Target, a DUF4376 domain-containing protein from an unclassified Roseovarius (possibly one domain of it): MTLYKNVNGERVEMSAAEEQALRDEWALEPVPTSGDVNRERDRRLNAGVTVNVTGYGDIPVQGGPGDQINMLALGSTAQELIGAGVTAAVVPFRDAVNTMHDLTPEQVAEMVRKAKEAASAIYATSWAMKDGTGDFSGGIPSDFTADTHWP

Starting design, a 90-residue minibinder: MSEDDESRRRFLEELREQLQELIEQAEQLLEEAEDDDDDDDDREDILSMLLEFLKELLDDVEDALDDGDGDDFLVEFIAQAREFIKRISN

The site lies on the target's helices. It runs from a largely uncharged surface around Pro65, Ile69, Leu72 and Gly75, past Lys116, Tyr123 and Trp127, to a polar edge bearing Asn38, Arg41 and Lys130. The binder meets it mainly through helix 2, with support from helix 3. All structures and binding outcomes described here are computed, not measured.

In trial 1, D42F and I46L together improve predicted binding. Binder Asp42 touches only target Gln79, whereas Phe42 also reaches Gly75, Ala109 and Val112. Leu46 keeps the isoleucine's contact with target Gly75 but gives up Ser76 and Gln79. Covering a nonpolar patch with an aromatic ring plausibly helps, although neither substitution is tested alone. Both enter the template, the best design so far, on which each new trial builds.

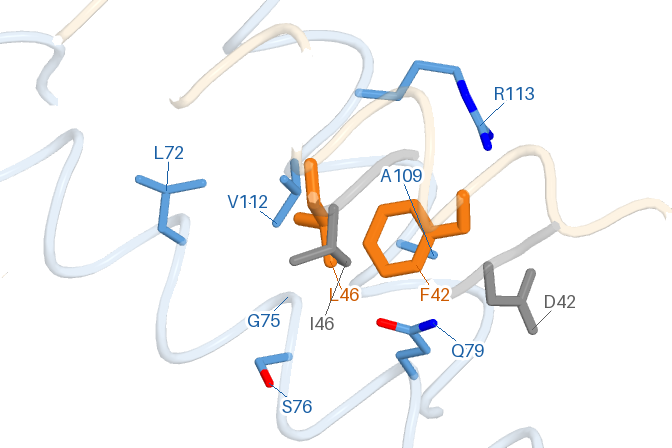
D42F and I46L near target Gly75, Gln79, Ala109 and Val112, with old side chains in gray, new ones in orange and target residues in blue. These views use one predicted model apiece and draw its polar contacts as dashes; the text goes by what most predictions agree on, which may be fewer bonds.

Trial 2 introduces D41N and D60L, which are predicted to make the binder stick much less tightly. Binder Asp41 has no consistent target contact, but Asp60 forms a salt bridge with target Arg41 that leucine cannot make. That loss may be responsible, though the variant yields no reliable bound model to inspect. The template is unchanged.

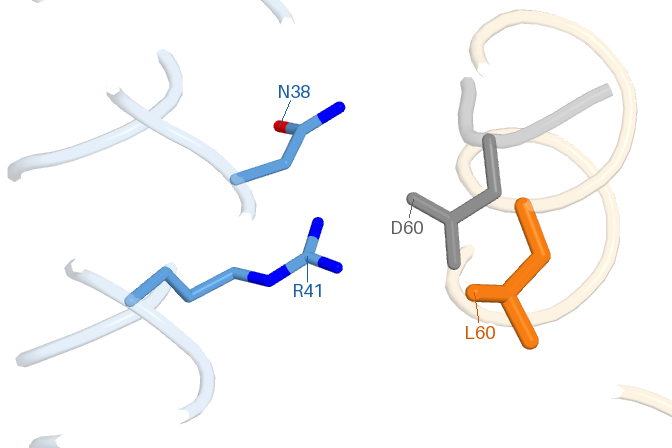
D60L near target Asn38 and Arg41, with the variant overlaid on the template's pose.

Relative to the template, E56R in trial 3 seems to strongly disfavor the modelled complex. Binder Glu56 pairs with target Arg41, lies against Tyr123 and hydrogen-bonds to Trp127. The variant cannot be placed with confidence, but a long, positive side chain beside Arg41 would probably be repelled or crowded. The substitution is discarded.

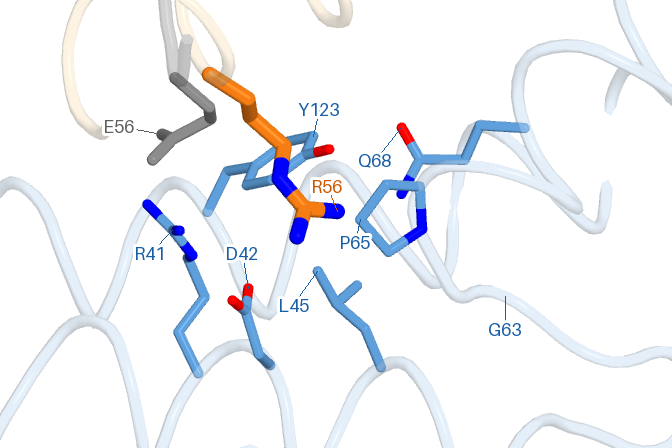
E56R overlaid on the template's pose, near target Arg41, Gln68 and Tyr123.

The L46F and L50F pair in trial 4 weakens predicted binding. The binder's leucines rest on target Gly75 and Leu72, respectively. Two rigid rings may be too bulky where the helices approach closely, although the bound arrangement is uncertain. Both leucines stay.

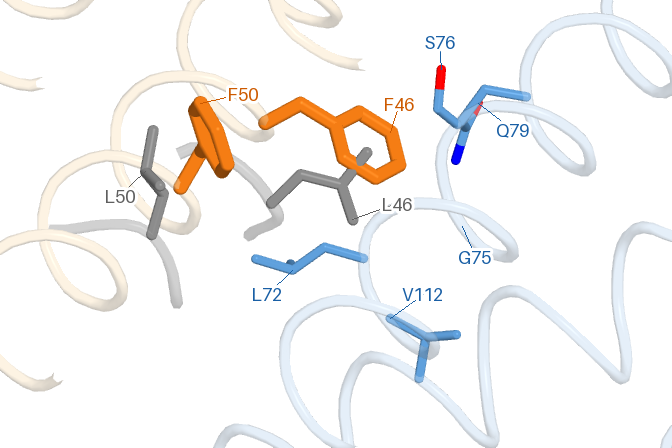
L46F and L50F near target Leu72, Gly75 and Ser76.

In trial 5, K55E is expected to make the binder stick less tightly. Binder Lys55 only grazes target Trp127, and the variant has no dependable pose, so the contacts do not explain the decline. Lysine is retained.

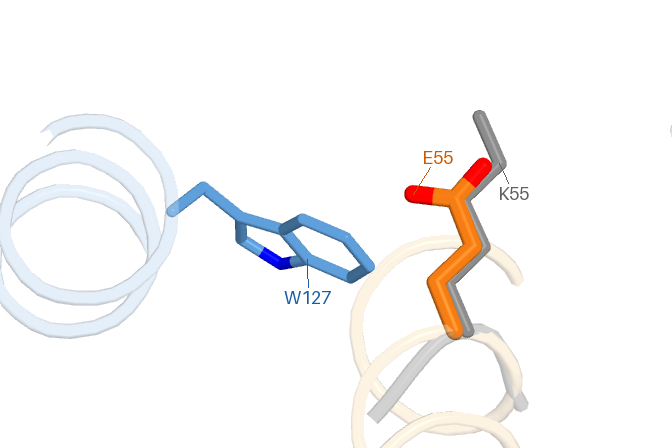
K55E overlaid on the template's pose, beside target Trp127.

Trial 6 combines M49Q and D60E, which appear to strongly disfavor complex formation in the prediction. Binder Met49 lies against target Gln68, Leu72 and Lys116, and glutamine would bring a polar amide into that partly nonpolar space. Glu60 preserves the charge facing target Arg41 but lengthens the side chain. No credible complex emerges, and either change could be responsible. Neither is kept.

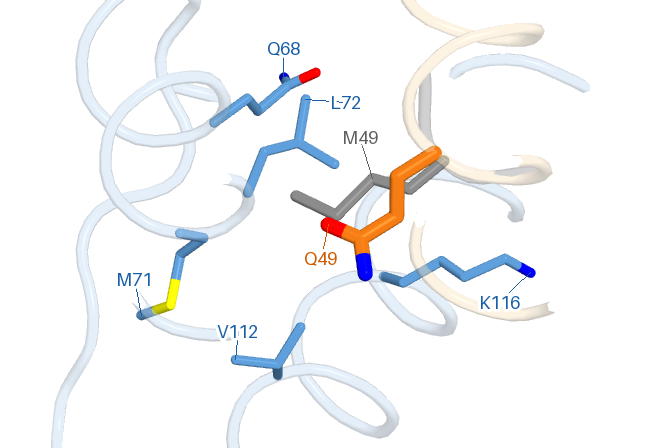
M49Q overlaid on the template's pose, among target Gln68, Met71, Leu72, Val112 and Lys116.

In trial 7, L50T with K55G greatly weakens predicted binding, and the template stands. Threonine offers less nonpolar surface to target Leu72 than binder Leu50 does, and glycine removes the side chain near target Trp127. Both also favor helices less than the residues they replace, so helix 2 may suffer, though no trustworthy pose is available to check this.

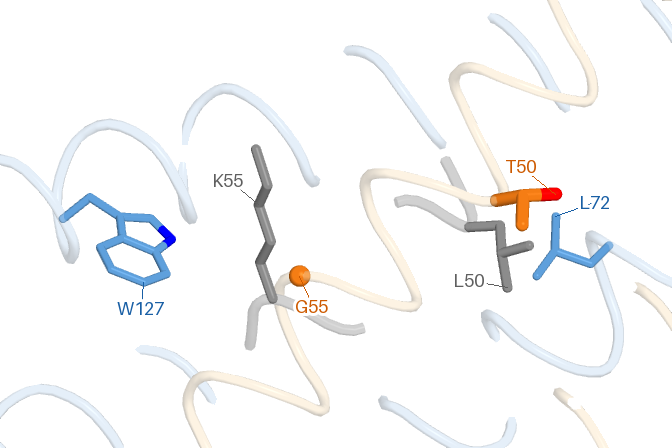
L50T and K55G overlaid on the template's pose, near target Leu72 and Trp127.

With D63Y and I88L, trial 8 gives a binder predicted to stick far less tightly. Binder Asp63 hydrogen-bonds to target Asn38, while Ile88 scarcely reaches target Gln79. A large ring replacing the small carboxylate at the polar edge is the likelier cause, but the changes are not separated and the binder's position is unresolved. Both are dropped.

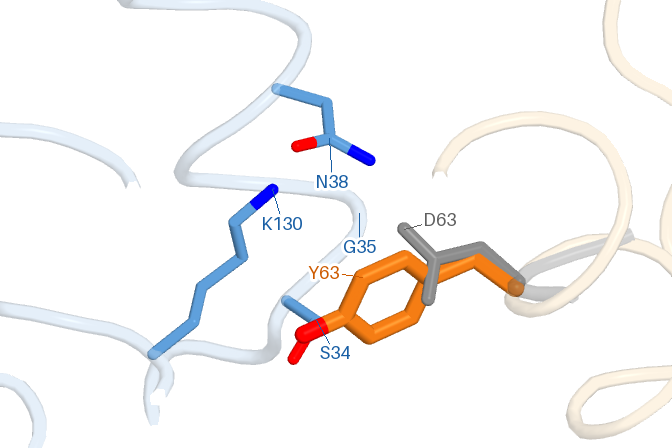
D63Y overlaid on the template's pose, near target Ser34, Gly35, Asn38 and Lys130.

Compared with the template, M49Y and E52M in trial 9 seem to favor the modelled complex. Binder Tyr49 keeps the methionine's contacts with target Gln68, Leu72 and Lys116 and adds Met71 and Val112. Met52 gives up the glutamate's hydrogen bond to target Ser120 but lies along Ala119, Ser120 and Tyr123. Binder Ser48 also gains a hydrogen bond to target Lys116. Broader nonpolar packing probably accounts for the gain, which belongs to the pair. Both join the template.

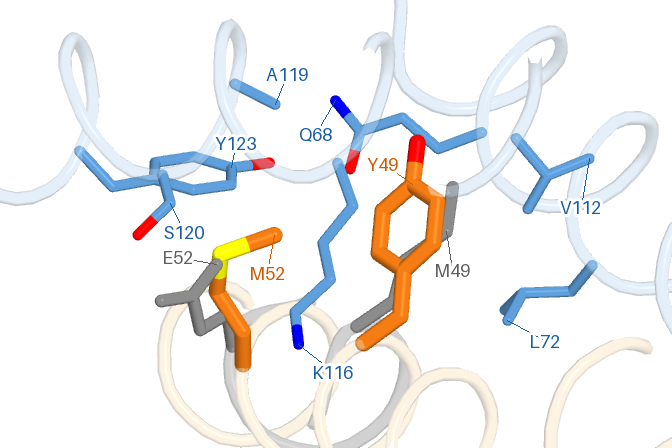
M49Y and E52M near target Gln68, Leu72, Val112, Lys116, Ser120 and Tyr123.

R43T, in trial 10, weakens predicted binding. Binder Arg43 leans on target Gln79, and Thr43 hydrogen-bonds to it instead. An exposed hydrogen bond competes with water and may not repay the loss of arginine's packing or of its charge on an acidic binder. Arginine remains.

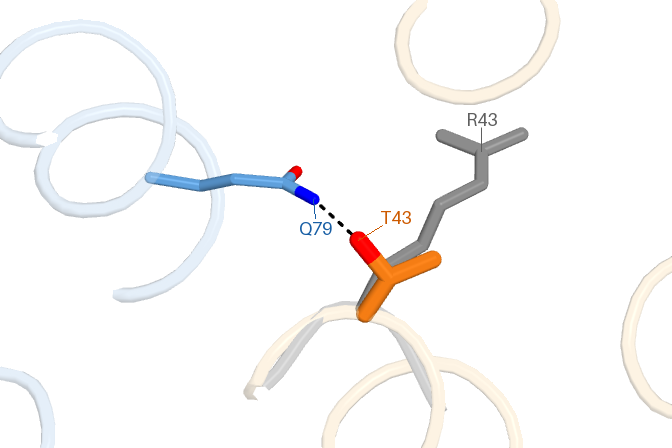
R43T beside target Gln79.

In trial 11, F53T and D67F are expected to leave the binder sticking much less tightly. Binder Phe53 covers target Pro65, Gln68 and Ile69, a span too wide for threonine, whereas Asp67 has no persistent partner on the target. Losing the ring is the more plausible cause, although the pair is tested together and gives no well-defined complex. The template is unaltered.

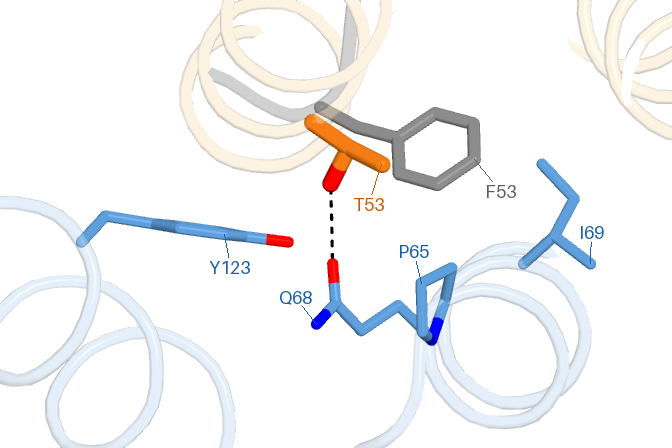
F53T near target Pro65, Gln68, Ile69 and Tyr123.

Relative to the template, Y49N in trial 12 is predicted to strongly disfavor complex formation. Binder Tyr49 fills the space among target Gln68, Met71, Leu72, Val112 and Lys116. Short, polar asparagine would leave much of it empty, and no convincing pose is found. This single substitution suggests a need for nonpolar bulk, consistent with the earlier Gln49 variant. Tyrosine is kept.

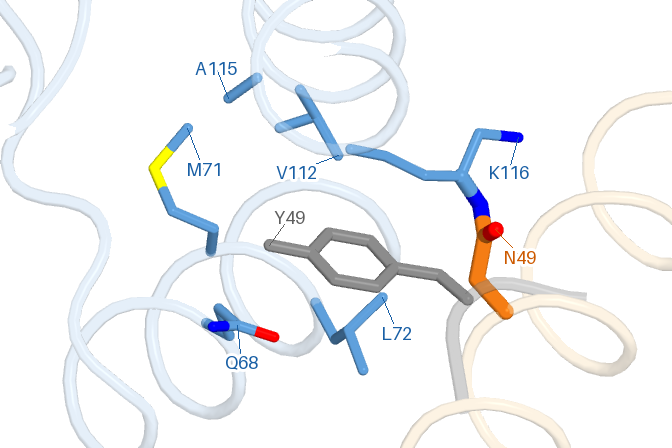
Y49N among target Gln68, Met71, Leu72, Val112 and Lys116.

In trial 13, E56S improves predicted binding. Binder Ser56 still touches target Tyr123 but loses the glutamate's salt bridge to Arg41 and hydrogen bond to Trp127. Meanwhile, binder Met52 gains contact with target Lys116 and Trp127, and binder Lys55 settles against Trp127. A small residue may let the helix seat better here, which also fits the result with the larger arginine. Ser56 enters the template.

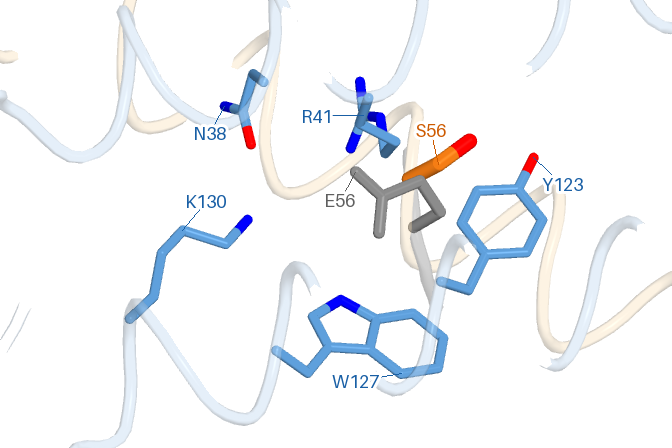
E56S near target Arg41, Tyr123 and Trp127.

Trial 14, F53L, is predicted to make the binder stick far less tightly. Binder Leu53 keeps target Gln68 and picks up Tyr123, but lets go of Pro65 and Ile69. Binder Met52 also loses target Lys116 and Trp127, and new hydrogen bonds from binder Ser48 and Ser56 do not compensate. Hydrophobicity alone seems insufficient without the ring's breadth. Phe53 stays.

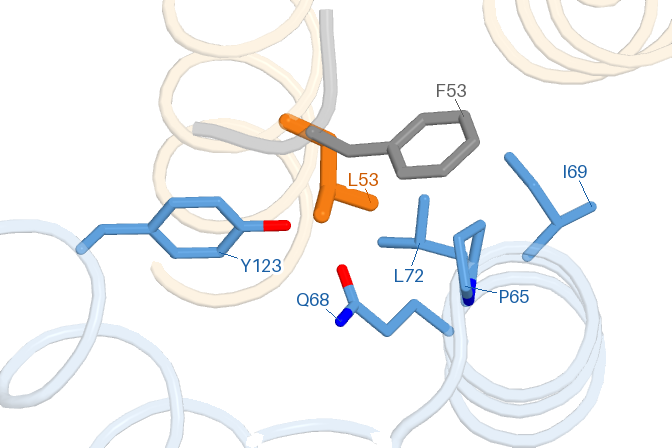
F53L near target Pro65, Gln68, Ile69 and Tyr123.

Against the template, L46Y and L50E in trial 15 seem to strongly disfavor the modelled complex. Tyrosine may crowd target Gly75, where binder Leu46 sits, and glutamate places a charge against target Leu72, the partner of binder Leu50. With no secure pose, their contributions remain uncertain. Neither is adopted.

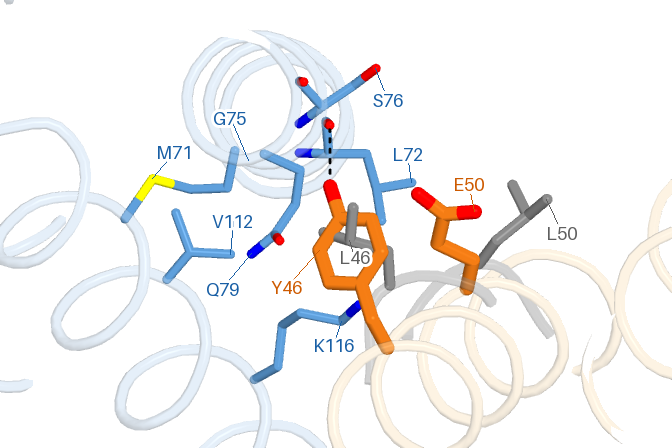
L46Y and L50E near target Leu72, Gly75, Ser76 and Gln79.

The best design is that of trial 13, which carries D42F, I46L, M49Y, E52M and E56S. It has a confidently modelled interface and is predicted to bind far better than the starting design.

Final sequence: MSEDDESRRRFLEELREQLQELIEQAEQLLEEAEDDDDDDDFREDLLSYLLMFLKSLLDDVEDALDDGDGDDFLVEFIAQAREFIKRISN

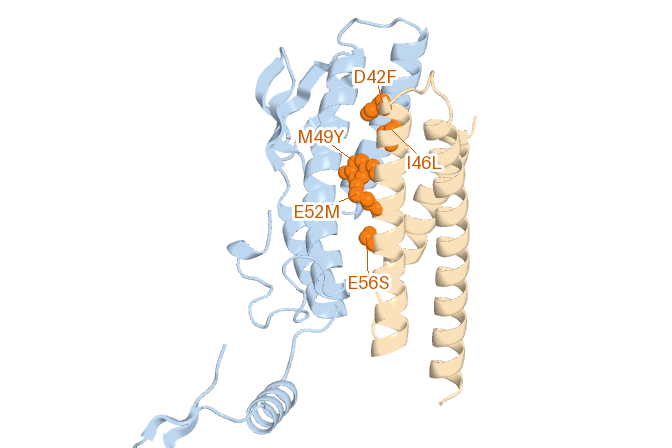
The final complex, with the target in pale blue, the binder in pale orange and side chains that differ from the start as orange spheres.

For this target, the predictions favor a broad nonpolar face on binder helix 2. Aromatic rings suit position 42, over target Ala109 and Val112, position 49, beside target Met71 and Leu72, and position 53, over target Pro65 and Ile69. Single substitutions support the rings at 49 and 53, whereas the evidence for Phe42 comes from a pair. The same caveat applies to leucines at binder positions 46 and 50, facing target Gly75 and Leu72, and to methionine at 52, along target Tyr123 and Trp127. Binder position 56 does best with a small serine, and Arg43 and Lys55 are worth keeping.

At the polar edge, the preferred model has binder Asp59 and Asp60 pairing with target Arg41, Asp59 also reaching target Lys130, and binder Asp63 hydrogen-bonding to target Asn38. On helix 3, binder Phe77, Gln80 and Phe84 cover target Pro65, Ile69 and Leu72, though these positions are untested. The predictions argue against small or polar replacements at binder positions 49 and 53 and arginine at 56 and, more tentatively, against aromatics at 46, polar or bulkier residues at 50, and replacing the aspartates at 60 and 63.